The binder covered a broad face of a PhiE125 gp8 family phage protein from Hyphomicrobiales, where strands carrying charged and aromatic side chains are bordered by proline-containing loops and a little helix. It was a 67-residue, three-helix minibinder that laid its long first helix across this face. All structures and binding effects here were computed, not measured, and may be mistaken.

Target sequence: MPAVLLTAPAAEPLGLADAKAYLRLEHDAEDDLVLALIASARDTVERLTRRVLVAQRWRLDAAAPADGVIALKPRPVRDVEEVRVRRPDGGLDAVDPADWRFDWAAERLTLLRPPPVGRIVEIDMACGYGAPEEIPESLRLALRRLVADGFERRSASDGPPADVAGLLAPYRELRL

Starting binder: MSDPDDEQERRWRERDREFWEAKQELMRYYWRKNRELYEKLRQLFLDVLETVEERMELLEEFIRKHG

In silico complex, binder last:
């Protein structure tokens, strides 16, 4: 079911100063290009891994399954903040925290007293790895490599960087 | 178990585990005892997306203020 962004990330996963240091740029003339490359790199990594990087908040609307187990996304999920059940009249009932469990390692929610099958459950979550420095090192390096590749391609460089695929492989989901 | 990326993922998850467990125990407690404090505690972390150490400090301060 759809997920709705509640709180956008406060920063890009790779800062402008850090990107410029990696590129060895000591001037500001290309800041707009570098910022665009950072945003493009973030989008590429998030799309290919199906993960969100910098801490952000989401709401998942899920139809209650018979077994009460809901897989959470977007990944990684670091906290389940509240669970609500939508009434037929459109109102919302917050679920007693004692009546649900967040399997922190598996990123699943279990409803201990499941509502009727198909009833919409709203789940507010904190997602992402945290601050930019808390993002796993392989993903942080992939971002830098993508920015550097994009910067070089403007200089007539050709082809995608092969090493980025290796950095992302452990985080990629199987293709459908 | 020698995959470096699996190890990094595991360390990330464990850093937040202590915070999450402490917060959830308090959320369960306040749900029954004081719904205004339940809401204040829940809302405390909606705007704070910081390190685990900073979140633990906020939780401890909340406990000191509201007992």
């Amino acid at each position: 079911m759809p997920a709705v962004l509640l709180t956008a990330p406060a920063a890009e996963p790779l800062g402008l100063a850090d990107a410029k240091a990696y590129l060895r740029l000591e001037h500001d003339a290309e800041d707009d290009l570098v910022l665009a490359l950072i945003a493009s790199a973030r989008d590429t990594v998030e799309r290919l891994t199906r993960r969100v990087l910098v801490a952000q908040r989401w709401r998942l609307d899920a139809a209650a399954p018979a077994d009460g187990v809901i897989a959470l996304k977007p990944r990684p999920v670091r906290d389940v903040e509240e669970v609500r059940v939508r009434r037929p009249d459109g109102g919302l009932d917050a679920v007693d925290p004692a009546d649900w469990r967040f399997d922190w390692a598996a990123e699943r929610l279990t409803l201990l007293r499941p509502p009727p099958v198909g009833r919409i459950v709203e789940i507010d979550m904190a997602c992402g790895y945290g601050a930019p420095e808390e993002i796993p090192e392989s993903l942080r390096l992939a971002l830098r490599r993508l920015v550097a590749d994009g910067f070089e391609r403007r200089s007539a460089s050709d082809g995608p960087p092969a090493d980025v695929a290796g950095l992302l492989a452990p985080y990629r989901e199987l293709r459908l | 178990m020698s995959d470096p990326d699996d190890e990094q993922e595991r360390r990330w998850r464990e850093r937040d585990r202590e915070f999450w467990e402490a917060k959830q125990e308090l959320m369960r407690y306040y749900w029954r005892k004081n719904r205004e404090l339940y809401e204040k505690l829940r809302q405390l972390f909606l705007d704070v997306l910081e390190t685990v150490e900073e979140r633990m400090e906020l939780l401890e301060e909340f406990i000191r203020k509201h007992g």

Each variant was compared with the parent sequence, the best binder up to that point, and its changes were kept only where I say so.

## W31F

The complex with the binder bearing W31F was likely far looser than with the parent sequence. This first-helix tryptophan had rested on target residues A94, V95, D96 and P97, hydrogen bonding to D96. Phenylalanine is smaller and lacks the ring NH, which may have mattered in this background, but the variant could not be placed reliably enough to tell.

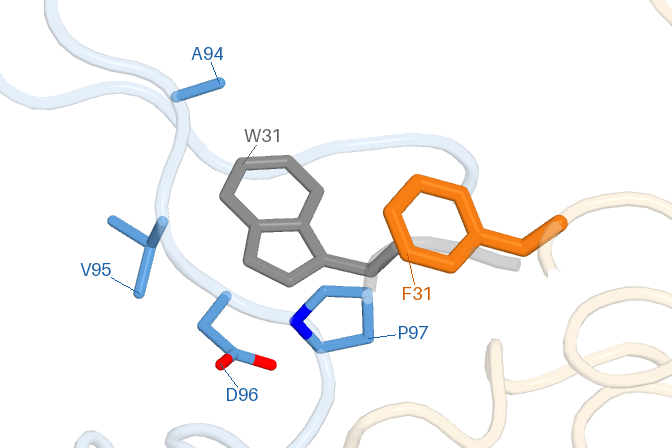
W31F overlaid on the parent pose, with the old side chain gray, the new one orange and target residues A94 to P97 blue. The close-ups each come from a single predicted structure, whose polar contacts are dashed; the text goes by what most predictions agree on, which may be fewer bonds.

## F19Y

By prediction, F19Y probably lowered affinity for the target. The phenylalanine, in the first helix, had no lasting contact, and tyrosine only grazed the target's D79. Small gains appeared elsewhere, at target Y129 and E134, so the contacts did not explain the decline.

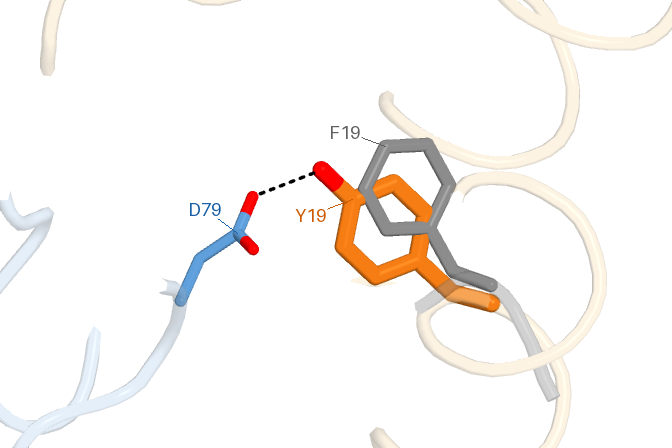
F19Y beside the target's D79.

## Q8F

With Q8F, predicted binding weakened sharply. The glutamine, early in the first helix, had hydrogen bonded to the backbone of target E137. A phenyl ring has no way to do that, which is a plausible cause, though no dependable bound structure emerged.

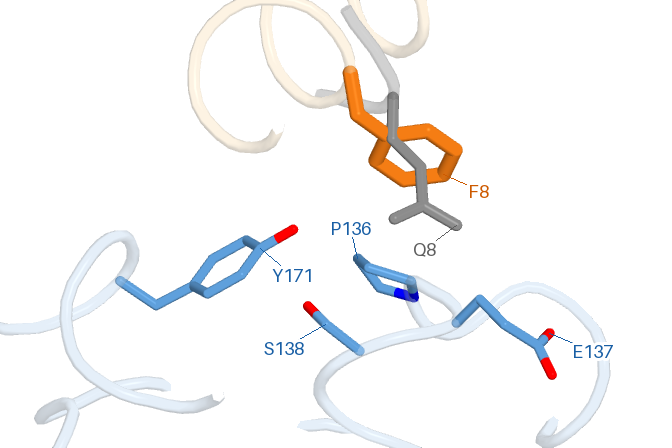
Q8F with target residues P136, E137, S138 and Y171.

## Y38H

Y38H seemed to diminish the modelled affinity greatly. From the second helix, the tyrosine had both hydrogen bonded to target E82 and leaned against target P97. The shorter histidine may have been unable to span the two, but its contacts were unknown because the binder's position became uncertain.

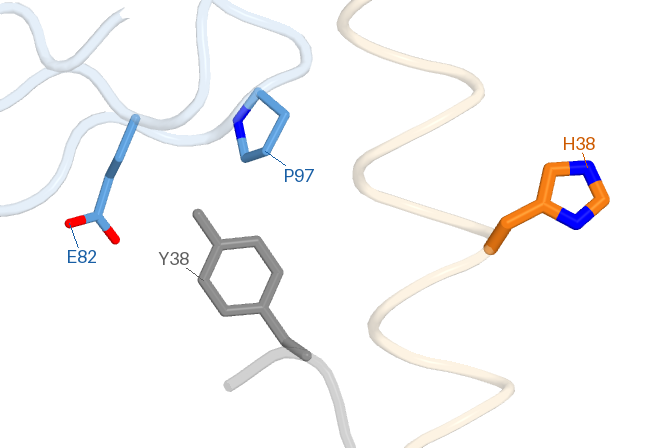
Y38H superimposed on the parent pose, with target E82 and P97.

## Q8W, R15N and W31V

With Q8W, R15N and W31V together, the complex was likely much looser than with the parent sequence, and its arrangement was unresolved. The binder's R15 had no steady partner, so I suspect the loss of the glutamine at target E137 or of the ring against target A94 to P97. The three effects could not be separated.

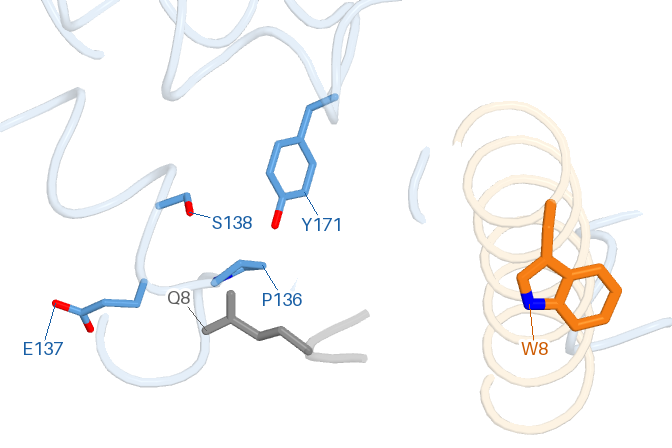
Q8W overlaid on the parent pose, near target P136, E137, S138 and Y171.

## D16H

According to the model, D16H probably boosted affinity, and it was carried forward. The aspartate, midway along the first helix, had formed a salt bridge with target R78 and touched target W104. Histidine gave up the salt bridge and packed against both, suggesting that a ring suited the flat guanidinium and indole groups better than a charge did. Elsewhere the binder picked up packing on target W100, A10 and E134, while its R13 stopped packing on target W104.

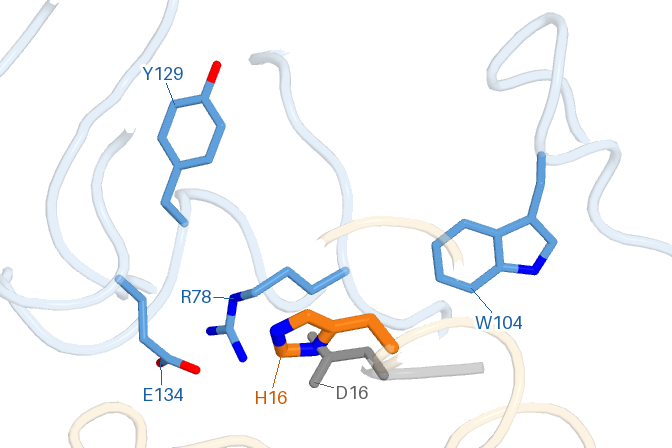
D16H among target residues R78, W104, Y129 and E134.

## W20F, M27A and W31F

With W20F, M27A and W31F, computed binding weakened severely. The binder's W20 had hydrogen bonded to target D79 and nestled against target W100, F102 and W104, whereas its M27 only brushed target E81 and P97. Shrinking both along with W31 may have taken too much from the first helix at once. No trustworthy pose remained, and no single change could be blamed.

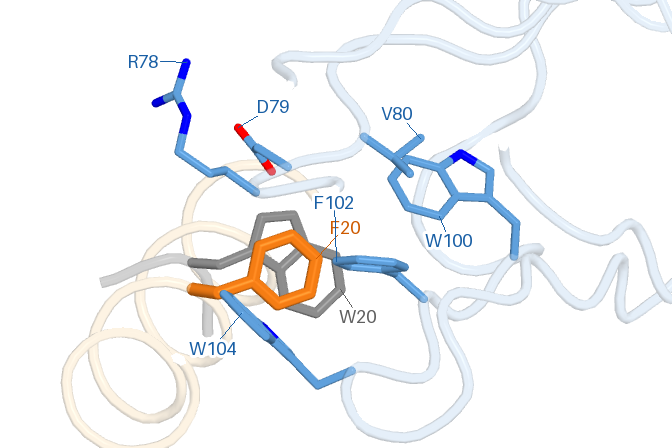
W20F with target residues R78 to V80, W100, F102 and W104.

## L46Y

L46Y seemed to leave predicted affinity intact, and the leucine stayed. That second-helix residue had lain against target R57. Tyrosine kept the contact, adding a hydrogen bond to R57 and packing on target E81. Meanwhile the binder's R55 lost its salt bridge to target D79, so gains and losses may have cancelled.

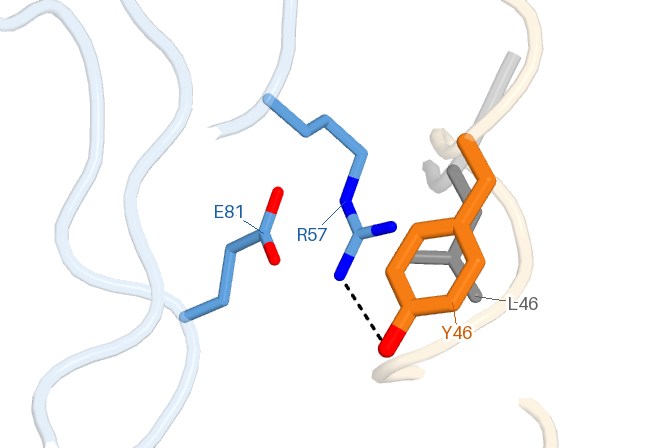
L46Y next to target R57 and E81.

## R32K

The complex carrying R32K was likely no tighter or looser than that of the parent sequence. Neither arginine nor lysine at this first-helix position held a steady contact in this background, and the positive charge was conserved.

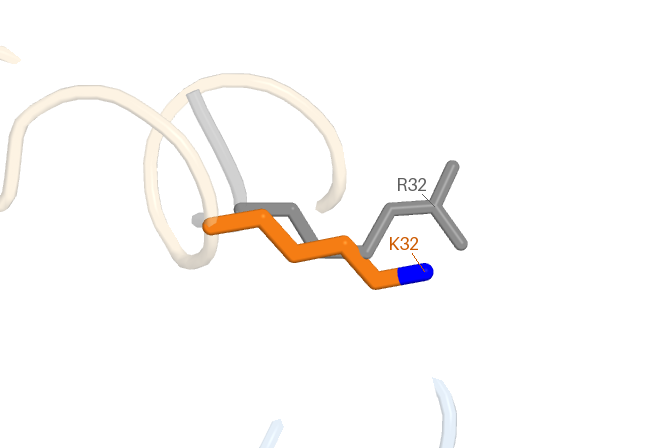
R32K, with no target residue near enough to be drawn.

## R17Q

In the model, R17Q probably did not alter affinity. Arginine and glutamine both reached from the first helix to lie against target W104, which suggests that the contact depended on the body of the side chain more than its charge.

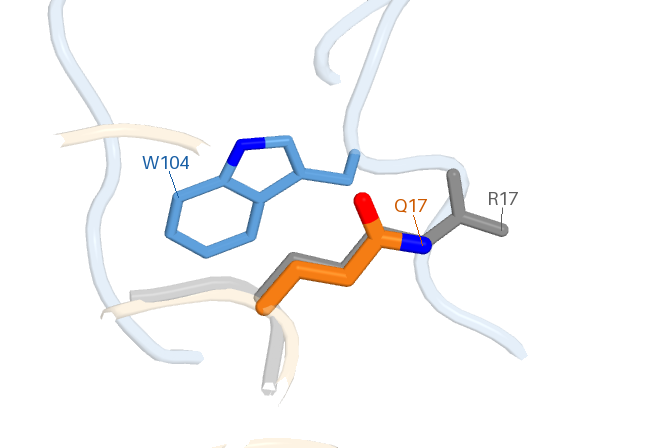
R17Q against the target's W104.

## R15K, W31F and L49N

With R15K, W31F and L49N, predicted binding improved, and all three entered the parent sequence. The binder's F31 covered target A94 to P97 as tryptophan had, without the hydrogen bond. Its K15 made no steady contact, and its loop residue N49 only skimmed target A10, where leucine had packed. Binder R32 gained a salt bridge to target D96, and the backbone of binder V48 a hydrogen bond to target R78.

W31F alone had fared very badly, so its effect apparently depended on context. The difference could have come from H16, already present, or from either accompanying change.

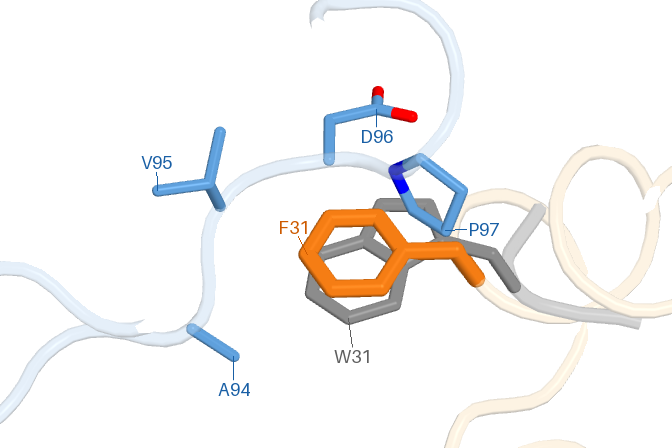
W31F alongside target A94, V95, D96 and P97.

## R32K with F31 in place

Tried again, R32K seemed to leave the computed affinity where it was, and arginine was retained. This time there was a salt bridge to target D96, and lysine preserved it. Either positive side chain appeared adequate.

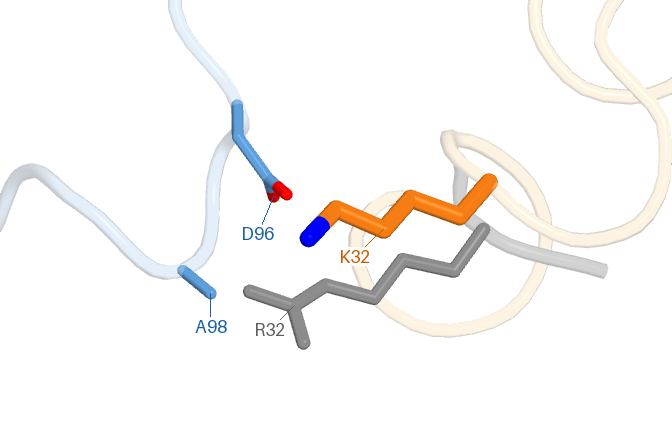
R32K near target D96 and A98.

## Q8E, Q24N and R42M

The binder bearing Q8E, Q24N and R42M likely formed a looser complex than the parent sequence did. Its E8 kept the bond to the target's E137 backbone and added hydrogen bonds to target S138 and Y171, while N24, like the glutamine before it, hardly reached the target. In the second helix, M42 packed on target E81 and E82 but lacked arginine's salt bridge to E82.

That loss may have contributed. So may competition, since binder D5 lost hydrogen bonds to the target's S138 backbone and Y171, partners that E8 now took.

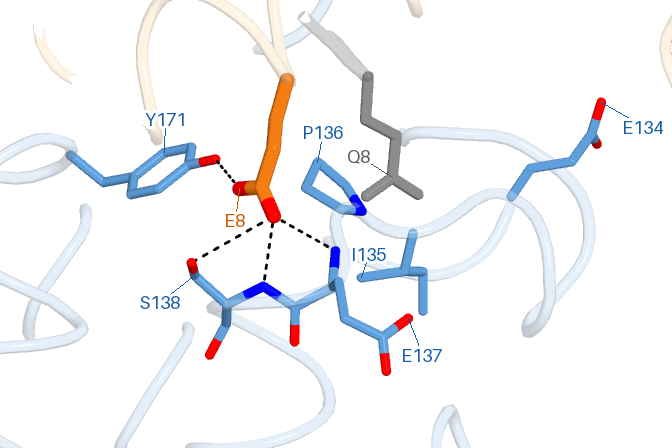
Q8E with target residues E134 to S138 and Y171.

## H16M, F31K and V48L

By prediction, H16M, F31K and V48L probably lowered affinity a great deal. The binder's M16 still packed on target R78 and W104, and its loop residue L48 still covered target A55 to R57, reaching target T7 but losing the backbone bond to R78. Binder K31 made only glancing contact with target D96 and P97, and nearby R28 came off target P97 and A98. A flexible lysine is a poor substitute for a flat ring, making F31K my main suspect, though it was not tested alone.

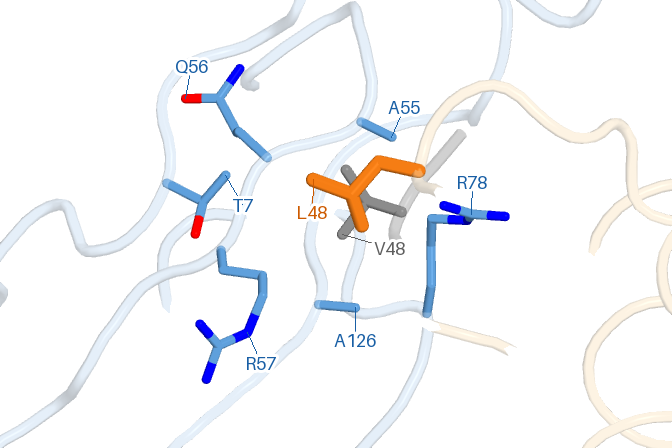
V48L among target T7, A55, Q56, R57, R78 and A126.

## W20F

With W20F, modelled binding improved, and the change was kept. Phenylalanine gave up tryptophan's hydrogen bond and packing with target D79, stayed against target W100, F102 and W104, and gained target V80. Farther along the helix, binder K23 bonded to the V80 backbone, Q24 packed on target W100, and M27 on target P97. The smaller ring may have let the helix settle closer. Its earlier showing beside M27A and W31F had been a poor guide to its effect here.

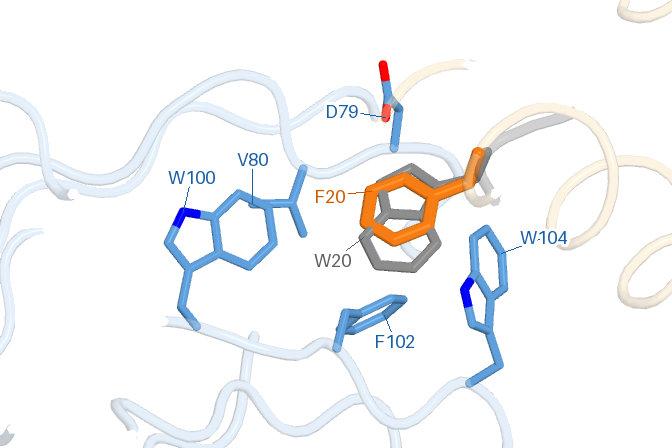
W20F amid target D79, V80, W100, F102 and W104.

## F20A, M27R and V48A

Together, F20A, M27R and V48A seemed to diminish predicted affinity markedly. The binder shifted, its A20 touched target D79 and W104 but no longer V80, W100 or F102, and its A48 had no lasting contact. Binder R27 gained a salt bridge to target D79 and a hydrogen bond to the V80 backbone. Those polar gains apparently could not repay the lost hydrophobic packing, although the arginine itself might have encouraged the shift.

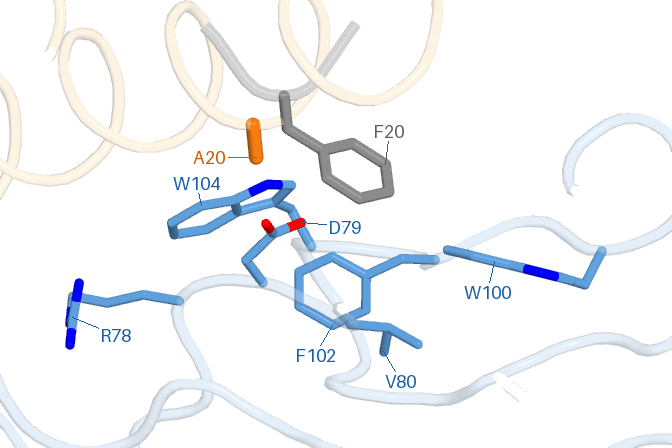
F20A with target R78 to V80, W100, F102 and W104.

## Q24E

The complex bearing Q24E was likely far looser than with the parent sequence. Glutamine had packed on target W100, whereas the similarly shaped glutamate lost that contact and sat near the negative charge of target D79. Repulsion is the natural inference. The binder moved, its H16 left target R78, and its D5 lost hydrogen bonds to the target's S138 backbone and Y171.

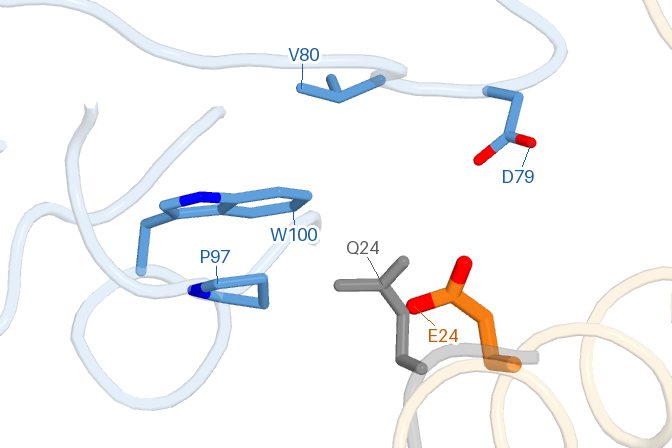
Q24E near target D79, V80, P97 and W100.

## What this surface favored

The best design was the variant that added W20F alone to its parent sequence. It carried R15K, D16H, W20F, W31F and L49N, had a confidently modelled interface, and was predicted to bind far better than the starting binder.

Final binder: MSDPDDEQERRWREKHREFFEAKQELMRYYFRKNRELYEKLRQLFLDVNETVEERMELLEEFIRKHG

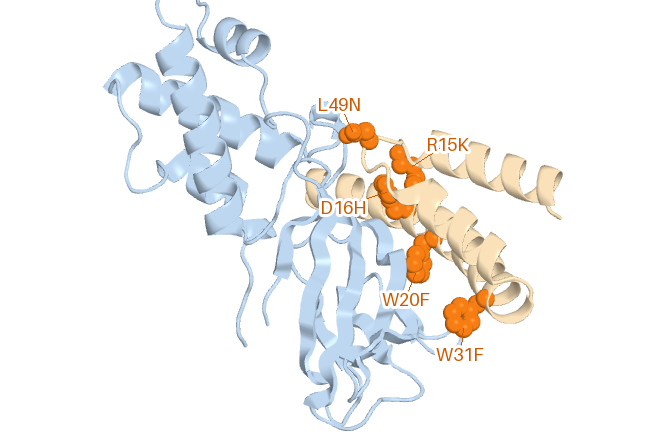
The whole final complex, with the target pale blue, the binder pale orange and side chains that differ from the start as orange spheres.

The predictions favored a row of rings along the binder's first helix: histidine at 16 against target R78 and W104, phenylalanine at 20 on target V80, W100, F102 and W104, and an aromatic at 31 over target A94 to P97. Bigger was not always better, and phenylalanine at 31 served only in some backgrounds. Binder W12 extended the row onto target P76, R78 and Y129, but was never varied.

Around that row, the favored designs kept a hydrogen-bonding side chain at binder position 8, neutral glutamine at 24, tyrosine at 38 and arginine at 42 facing target E82, and valine at 48 on target A55 to R57. The evidence for 42 and 48 came only from combined changes. Binder positions 17, 32 and 46 tolerated the substitutions tried.

The predictions argued against an aromatic at 8, a negative charge at 24 and histidine at 38, and, less directly, against alanine at 20 or 48 and valine or lysine at 31. Added polar contacts did not reliably improve predicted binding, and every improvement gave up a salt bridge or hydrogen bond at a position where a ring then packed against the target.